Side-chain swaps in a nanobody against a RelE/ParE family toxin

The target comes from a type II toxin-antitoxin system RelE/ParE family toxin of Enterococcaceae: MKYRVQLTHELMWDLTELSDYLVINFSETLSMKVLSELFDIFDSLAEFPYSGKDASFLMFTFEGYMYLPLKKNVVFYTINEEKKAVTLLRLFSVNEDPMQKFKEYLE

The starting binder is a nanobody: EVQLVESGGGLVKPGGSLRLSCAASGFIFSLSDMAWFRQAPGKEREFVSAILVNGITYYARSVKGRFTISRDNAKNSLYLQMNSLRAEDTAVYYCAADNSELIPLYGDDYKYWGQGTLVTVSS

In silico complex, binder last:
């Protein structure tokens, strides 16, 4: 059975920041392409929720979280088995210290 | 009372275009995520497109490049411009709205729904 895939408002704003960066530094066309590819990846978690990695291997304080290491970004998410839901929490650039950023988000 | 009223459906030939509208009332439109869904006879309701409060838009793979979602917060209206229509696009199209803490990506967990408008693409 497929899992529901949900986004937090924080992830929505992370995506806006990424989109703005891509539009300003490259093009609107590239921004739309990148966001479309990210949404395809997020949707794949509906069938394969455990395709990411266990974030506790990064830090003990990340127990209970998952992450997807992508080429330019790292995405953190959770899986709720009781509700069969995947929740995308945050997206960070690989260049902005994703582990530190997620640690601050959790505090 | 929340109301979502779709309009603009009709009969169109393959390759043609159609523009759907959804008039909204009874809630704060500018603070709501909006989406279009569709349901063909004998099939489950499926996601078509969404436009979020922050302006981000996204589309089902089957309609990318052909359909364009937009909104006018001053008129409390949601739109779907449908170009290059195909027979597979034949369905009842539904307007949906939600203001929950979590945003359904492609799921139909929206709080408010319209009654739908029929689009038929046929020779």

The site combines a target strand, around Arg4 to Leu7, with helices bearing Met12, Thr16, Phe39, Asp40 and Asp43. The binder's CDR3 loop pairs with the strand, while CDR2 and the framework meet the helices. Numbering is sequential along each chain, not an antibody scheme; residues named here below 50 are the target's, and the rest are the binder's.

All structures and binding effects here come from computation, not measurement. Each mutant is made from, and compared with, the best design so far, called the template.

The first mutant swaps Pro104 to Gln and Asp109 to Ser. The proline grazes target Val5, and the aspartate forms a salt bridge with Arg4. With these swaps, the binder is predicted to hold the target far less firmly. No reliable pose emerges, perhaps because the loop loses both rigidity and a charge pair.

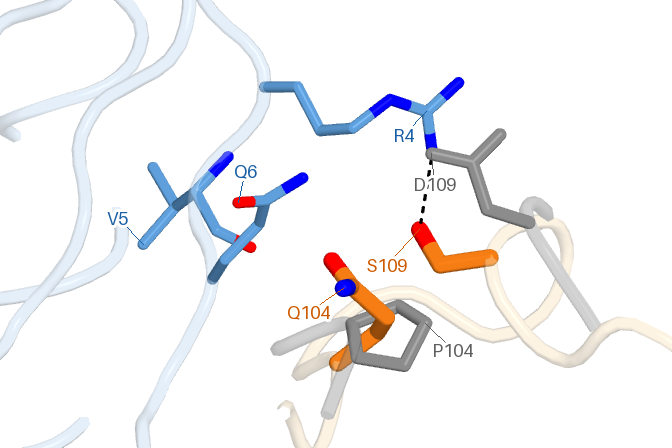
Pro104 to Gln and Asp109 to Ser beside target Arg4, Val5 and Gln6, with old side chains gray, new ones orange and target residues blue. Each close-up shows one of several predicted models, with close polar atoms joined by dashes; the text counts only contacts that most of the models share.

Next come Glu101 to Asp and Leu102 to Glu. Glu101 skims target Leu7 and His9, while Leu102 rests on Gln6 and Thr8. What the pair does in the model is sharply reduce binding. The pose is uncertain, but putting charge where leucine packs may be costly.

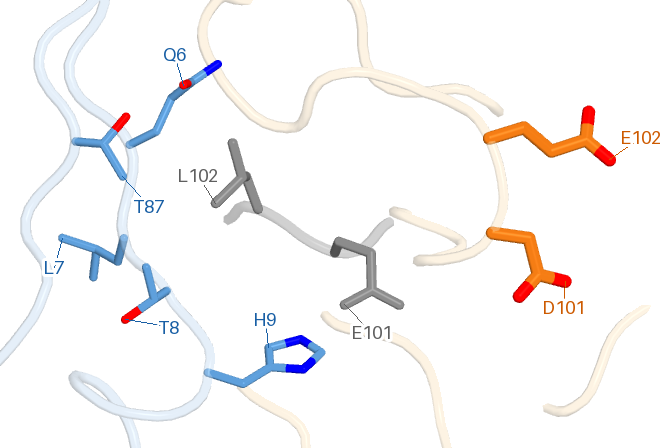
Glu101 to Asp and Leu102 to Glu, overlaid on the template's pose, near target Gln6, Thr8 and His9.

Ile56 to Thr alters a contact with target Leu15, Leu35 and Phe39. It comes with Ile103 to Leu, at a residue that touches His9 and Met12 and pairs backbones with Leu7. Computationally, this mutant binds very unfavorably compared with the template. It cannot be placed reliably; lost hydrophobic surface or altered branching could be responsible.

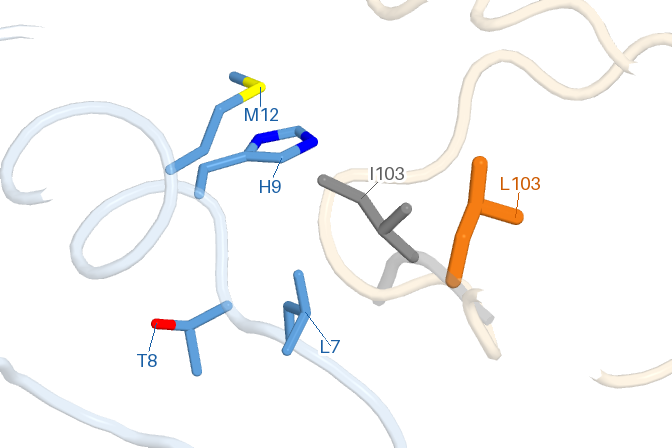
Ile103 to Leu, overlaid on the template's pose, near target Leu7, His9 and Met12.

Ile103 to Val shortens that same strand-pairing residue, while Tyr106 to Pro removes a ring lying against target Asp43. With both, the binder's predicted hold is much weaker. No clear pose results, and either reduced packing or a proline-constrained backbone might explain it.

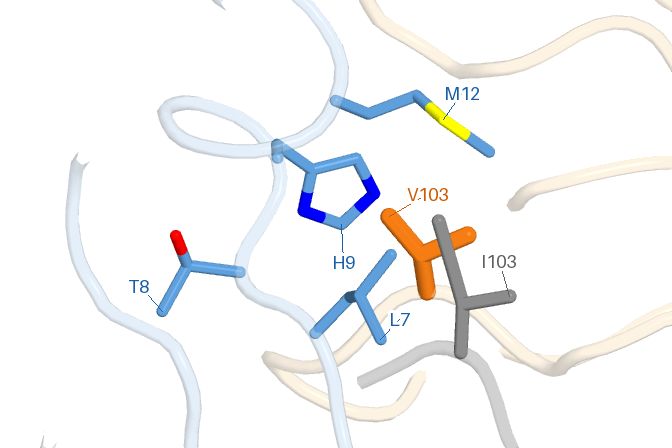
Ile103 to Val beside target Leu7, His9 and Met12.

Tyr58 to Arg, alone, replaces a ring that rests on target Phe39. What this swap does is greatly reduce predicted binding. The model finds no dependable pose, suggesting that this template relies on the tyrosine's packing.

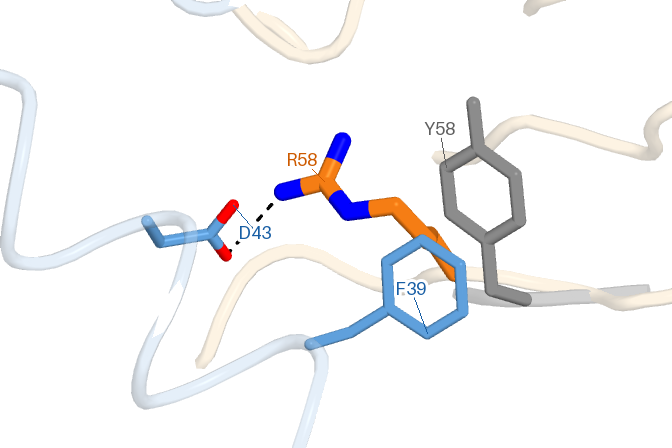
Tyr58 to Arg beside target Phe39 and Asp43.

The next mutant combines Tyr58 to Arg with Leu52 to Tyr, where the leucine touches target Met12. Computationally, it binds favorably compared with the template, and both swaps carry forward. Tyr52 stays on Met12, and Arg58 lies against Phe39 while forming a salt bridge with Asp43. CDR3 also gains contacts with target Leu7, His9 and Thr87. Only Tyr52 separates this mutant from the previous one, so it accounts for the rescue, possibly because its larger ring steadies CDR2.

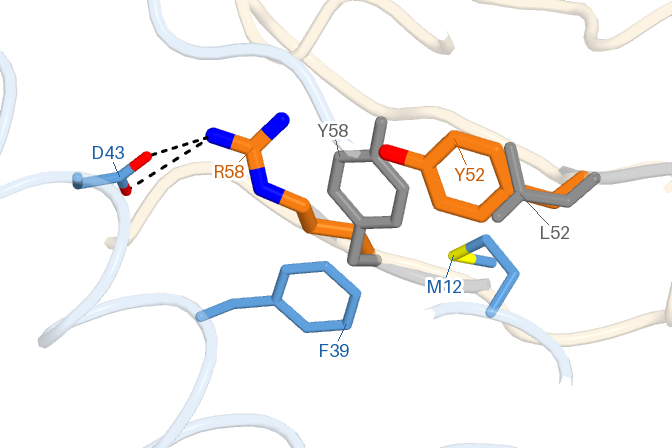
Leu52 to Tyr and Tyr58 to Arg beside target Met12, Phe39 and Asp43.

Arg58 to Ile and Tyr106 to Arg change the residue bridging to target Asp43 and the ring now touching Lys2 and Asp43. With these, the binder is predicted to hold about as firmly, and the template stays. Ile58 still meets Phe39, Arg106 touches Asp43 and forms a salt bridge with Asp40, and Leu105 leaves Leu7. One charge pair may compensate for the other.

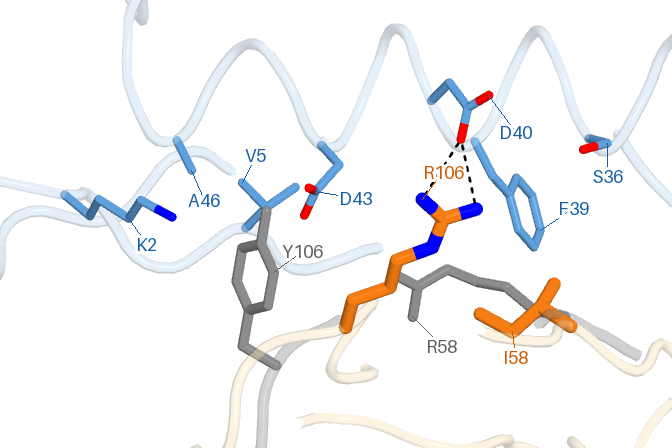
Arg58 to Ile and Tyr106 to Arg near target Phe39, Asp40 and Asp43.

Tyr52 to Asn and Ile103 to Met replace two side chains resting on target Met12. Their computed effect is a steep drop in binding, without a trustworthy pose. A small polar residue and a flexible chain may cradle Met12 poorly.

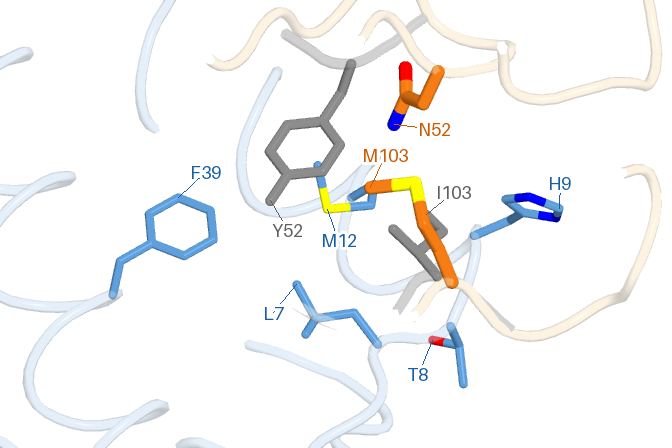
Tyr52 to Asn and Ile103 to Met near target Leu7, His9 and Met12.

Arg58 to Phe changes the partner of target Phe39 and Asp43, and Leu102 to His changes that of Gln6, Thr8 and Thr87. Computationally, this binder compares very unfavorably with the template. Its placement is unresolved; the missing charge or the more polar ring at 102 could be at fault.

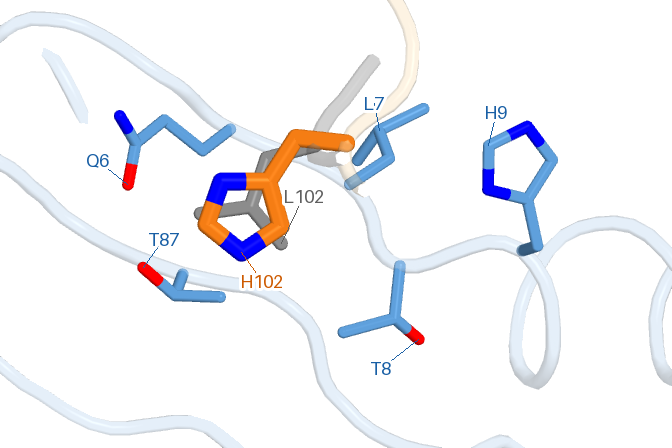
Leu102 to His beside target Gln6, Thr8 and Thr87.

Tyr52 to Leu, over target Met12, comes with Leu105 to Phe. Leu105 pairs backbones with Val5 and nestles among Leu7, Phe39, Phe42 and Asp43. With these swaps, the modelled hold is far looser and no pose is convincing. The mutant recreates the unfavorable pairing of Leu52 with Arg58, so Phe105 need not be to blame.

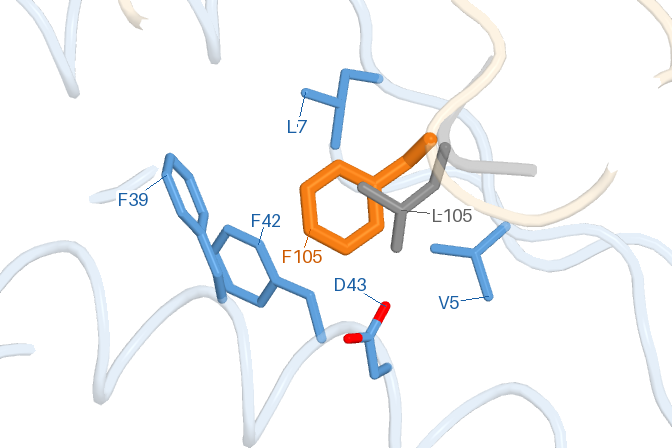
Leu105 to Phe among target Val5, Leu7, Phe39 and Phe42.

Leu105 to Ser changes that same nestled residue, and Tyr106 to Trp enlarges the ring on target Lys2 and Asp43. What they do is reduce predicted binding. Trp106 contacts Val5 and Phe42 and hydrogen-bonds to Asp43, but Ser105 only brushes Val5 and Leu7, and Leu102 leaves Thr87. The new ring probably cannot repay the packing and backbone bond lost at 105.

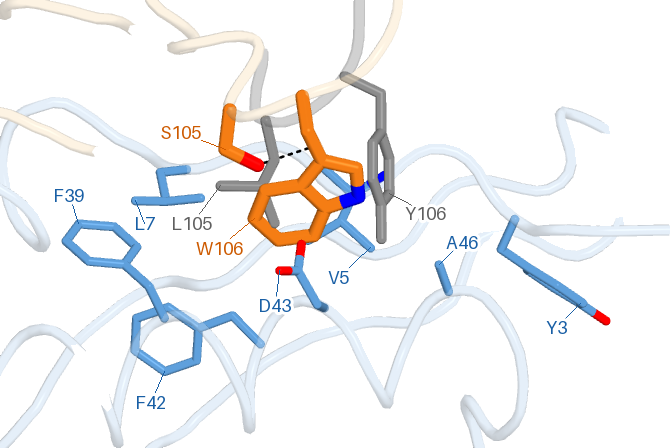
Leu105 to Ser and Tyr106 to Trp near target Val5, Phe42 and Asp43.

Asn54 to Phe replaces an amide that hydrogen-bonds to target Thr16 and the Met12 backbone, while Ile103 to Tyr changes the residue on Leu7, His9 and Met12. Computationally, the mutant binds much less favorably than the template, with no settled pose. Phenylalanine cannot make those side-chain bonds, and tyrosine may crowd the strand.

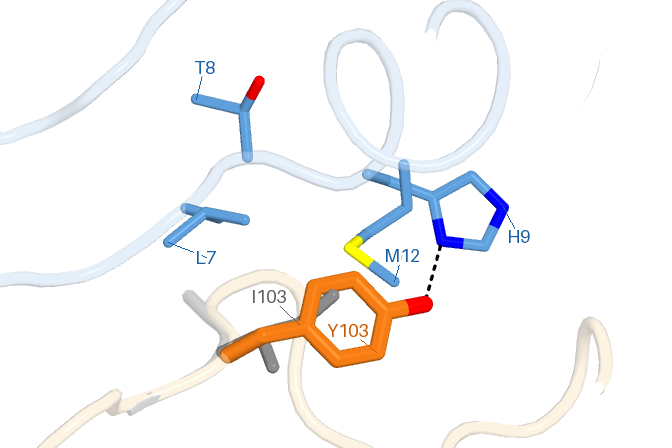
Ile103 to Tyr beside target Leu7, His9 and Met12.

Ser100 to Tyr and Asp109 to Gln alter a glancing contact with target His9 and the salt bridge to Arg4. With them, the binder is expected to hold far less firmly. Its pose is unclear, but both mutants lacking Asp109 fare badly, hinting that the charge matters.

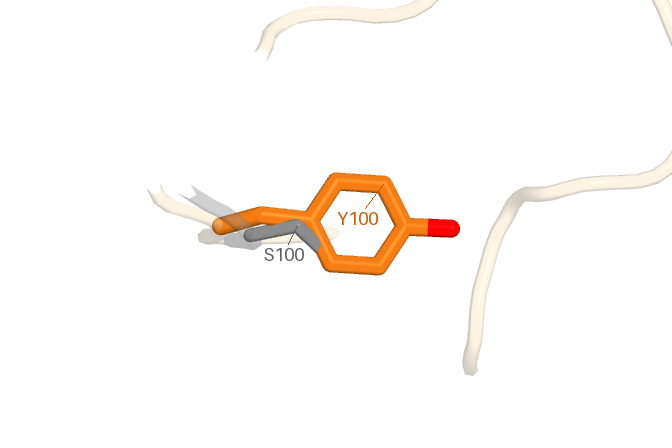
Ser100 to Tyr, with no target residue near enough to draw.

Tyr52 to Leu, at target Met12, now accompanies Leu102 to Phe, at Gln6, Thr8 and Thr87. What this does is cut predicted binding severely, leaving no credible pose. Leu52 again coexists with Arg58, which could suffice to explain the loss.

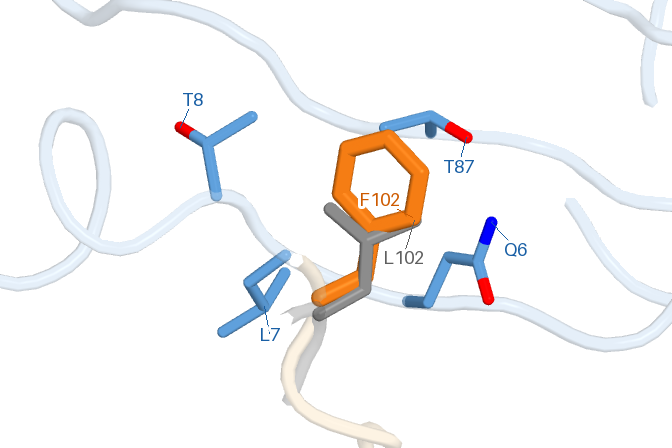
Leu102 to Phe beside target Gln6, Thr8 and Thr87.

Tyr106 to Asn trades the ring on target Lys2 and Asp43 for a small amide. Computationally, this binder compares favorably with the template and replaces it. Asn106 touches Val5 and hydrogen-bonds to the backbones of Tyr3 and Val5, which likely extends CDR3's grip along the strand.

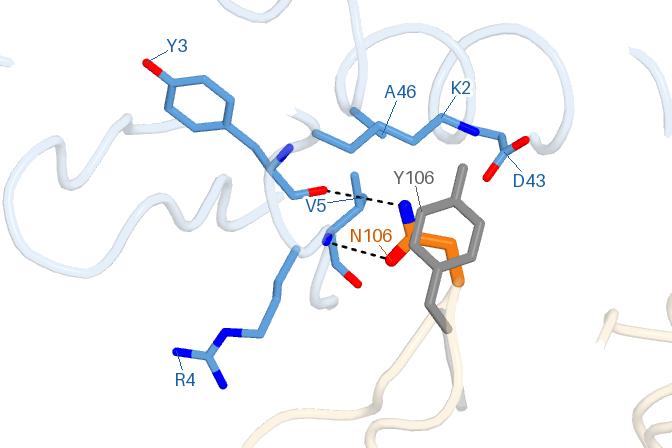
Tyr106 to Asn near target Lys2, Tyr3, Val5 and Asp43.

Asn54 to Thr changes the residue bonded to target Met12 and Thr16, and Leu105 to Trp enlarges the one among Val5, Leu7, Phe39 and Phe42. With both, the binder is predicted to hold more firmly and becomes the template. Thr54 keeps the Thr16 bond and presses against Met12, Trp13 and Thr16. Trp105 retains leucine's contacts and adds a hydrogen bond to Asp43. Binder Ile56 shifts from Leu15, Leu35 and Phe39 to Met12 and Thr16. Both new residues combine packing with hydrogen bonding, a plausible benefit, though neither can be credited alone.

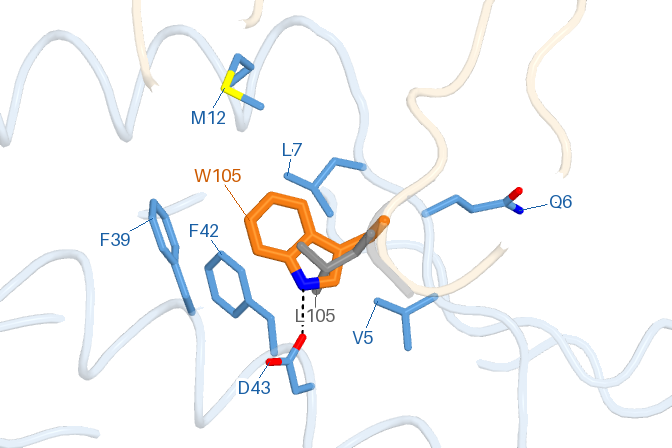
Leu105 to Trp among target Val5, Leu7, Phe39, Phe42 and Asp43.

Thr54 to Phe replaces the partner of target Thr16, and Arg58 to Phe replaces a residue now touching only Phe39. What these swaps do is greatly reduce computed binding, so neither is kept. Phe58 still meets Phe39, and Phe54 touches Met12 and Trp13 but loses Thr16. Ile56 regains Leu15, while Asn106 loses its bond to Val5. The lost hydrogen bonds are a likely cause.

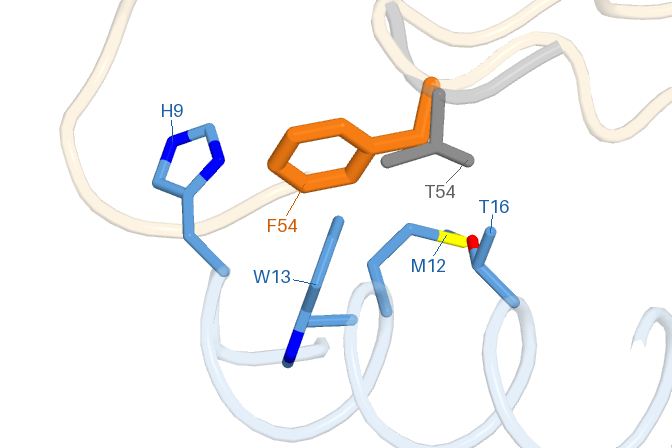
Thr54 to Phe beside target Met12, Trp13 and Thr16.

The best design carries Tyr52, Thr54, Arg58, Trp105 and Asn106, and has a confidently modelled interface and far better predicted binding than the start: EVQLVESGGGLVKPGGSLRLSCAASGFIFSLSDMAWFRQAPGKEREFVSAIYVTGITRYARSVKGRFTISRDNAKNSLYLQMNSLRAEDTAVYYCAADNSELIPWNGDDYKYWGQGTLVTVSS

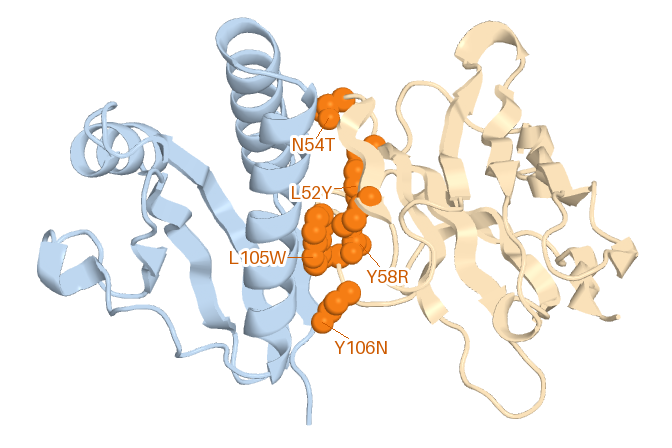
The final complex, with the target pale blue, the binder pale orange and side chains that differ from the start as orange spheres.

The predictions favor a binder whose CDR3 pairs backbones with the target strand through positions 103 and 105. They favor a large hydrophobic residue at 105, reaching target Phe39 and Phe42, and a small amide at 106 to bond with the strand. Leu102, Ile103 and the Asp109 salt bridge to Arg4 look worth keeping, although none is changed alone.

In CDR2, the predictions favor tyrosine at 52 over target Met12, a small hydrogen-bonding residue at 54 facing Thr16, and a side chain at 58 that lies against Phe39. They argue against pairing Leu52 with Arg58 and, more tentatively, against phenylalanine at 54 or 58 and serine at 105.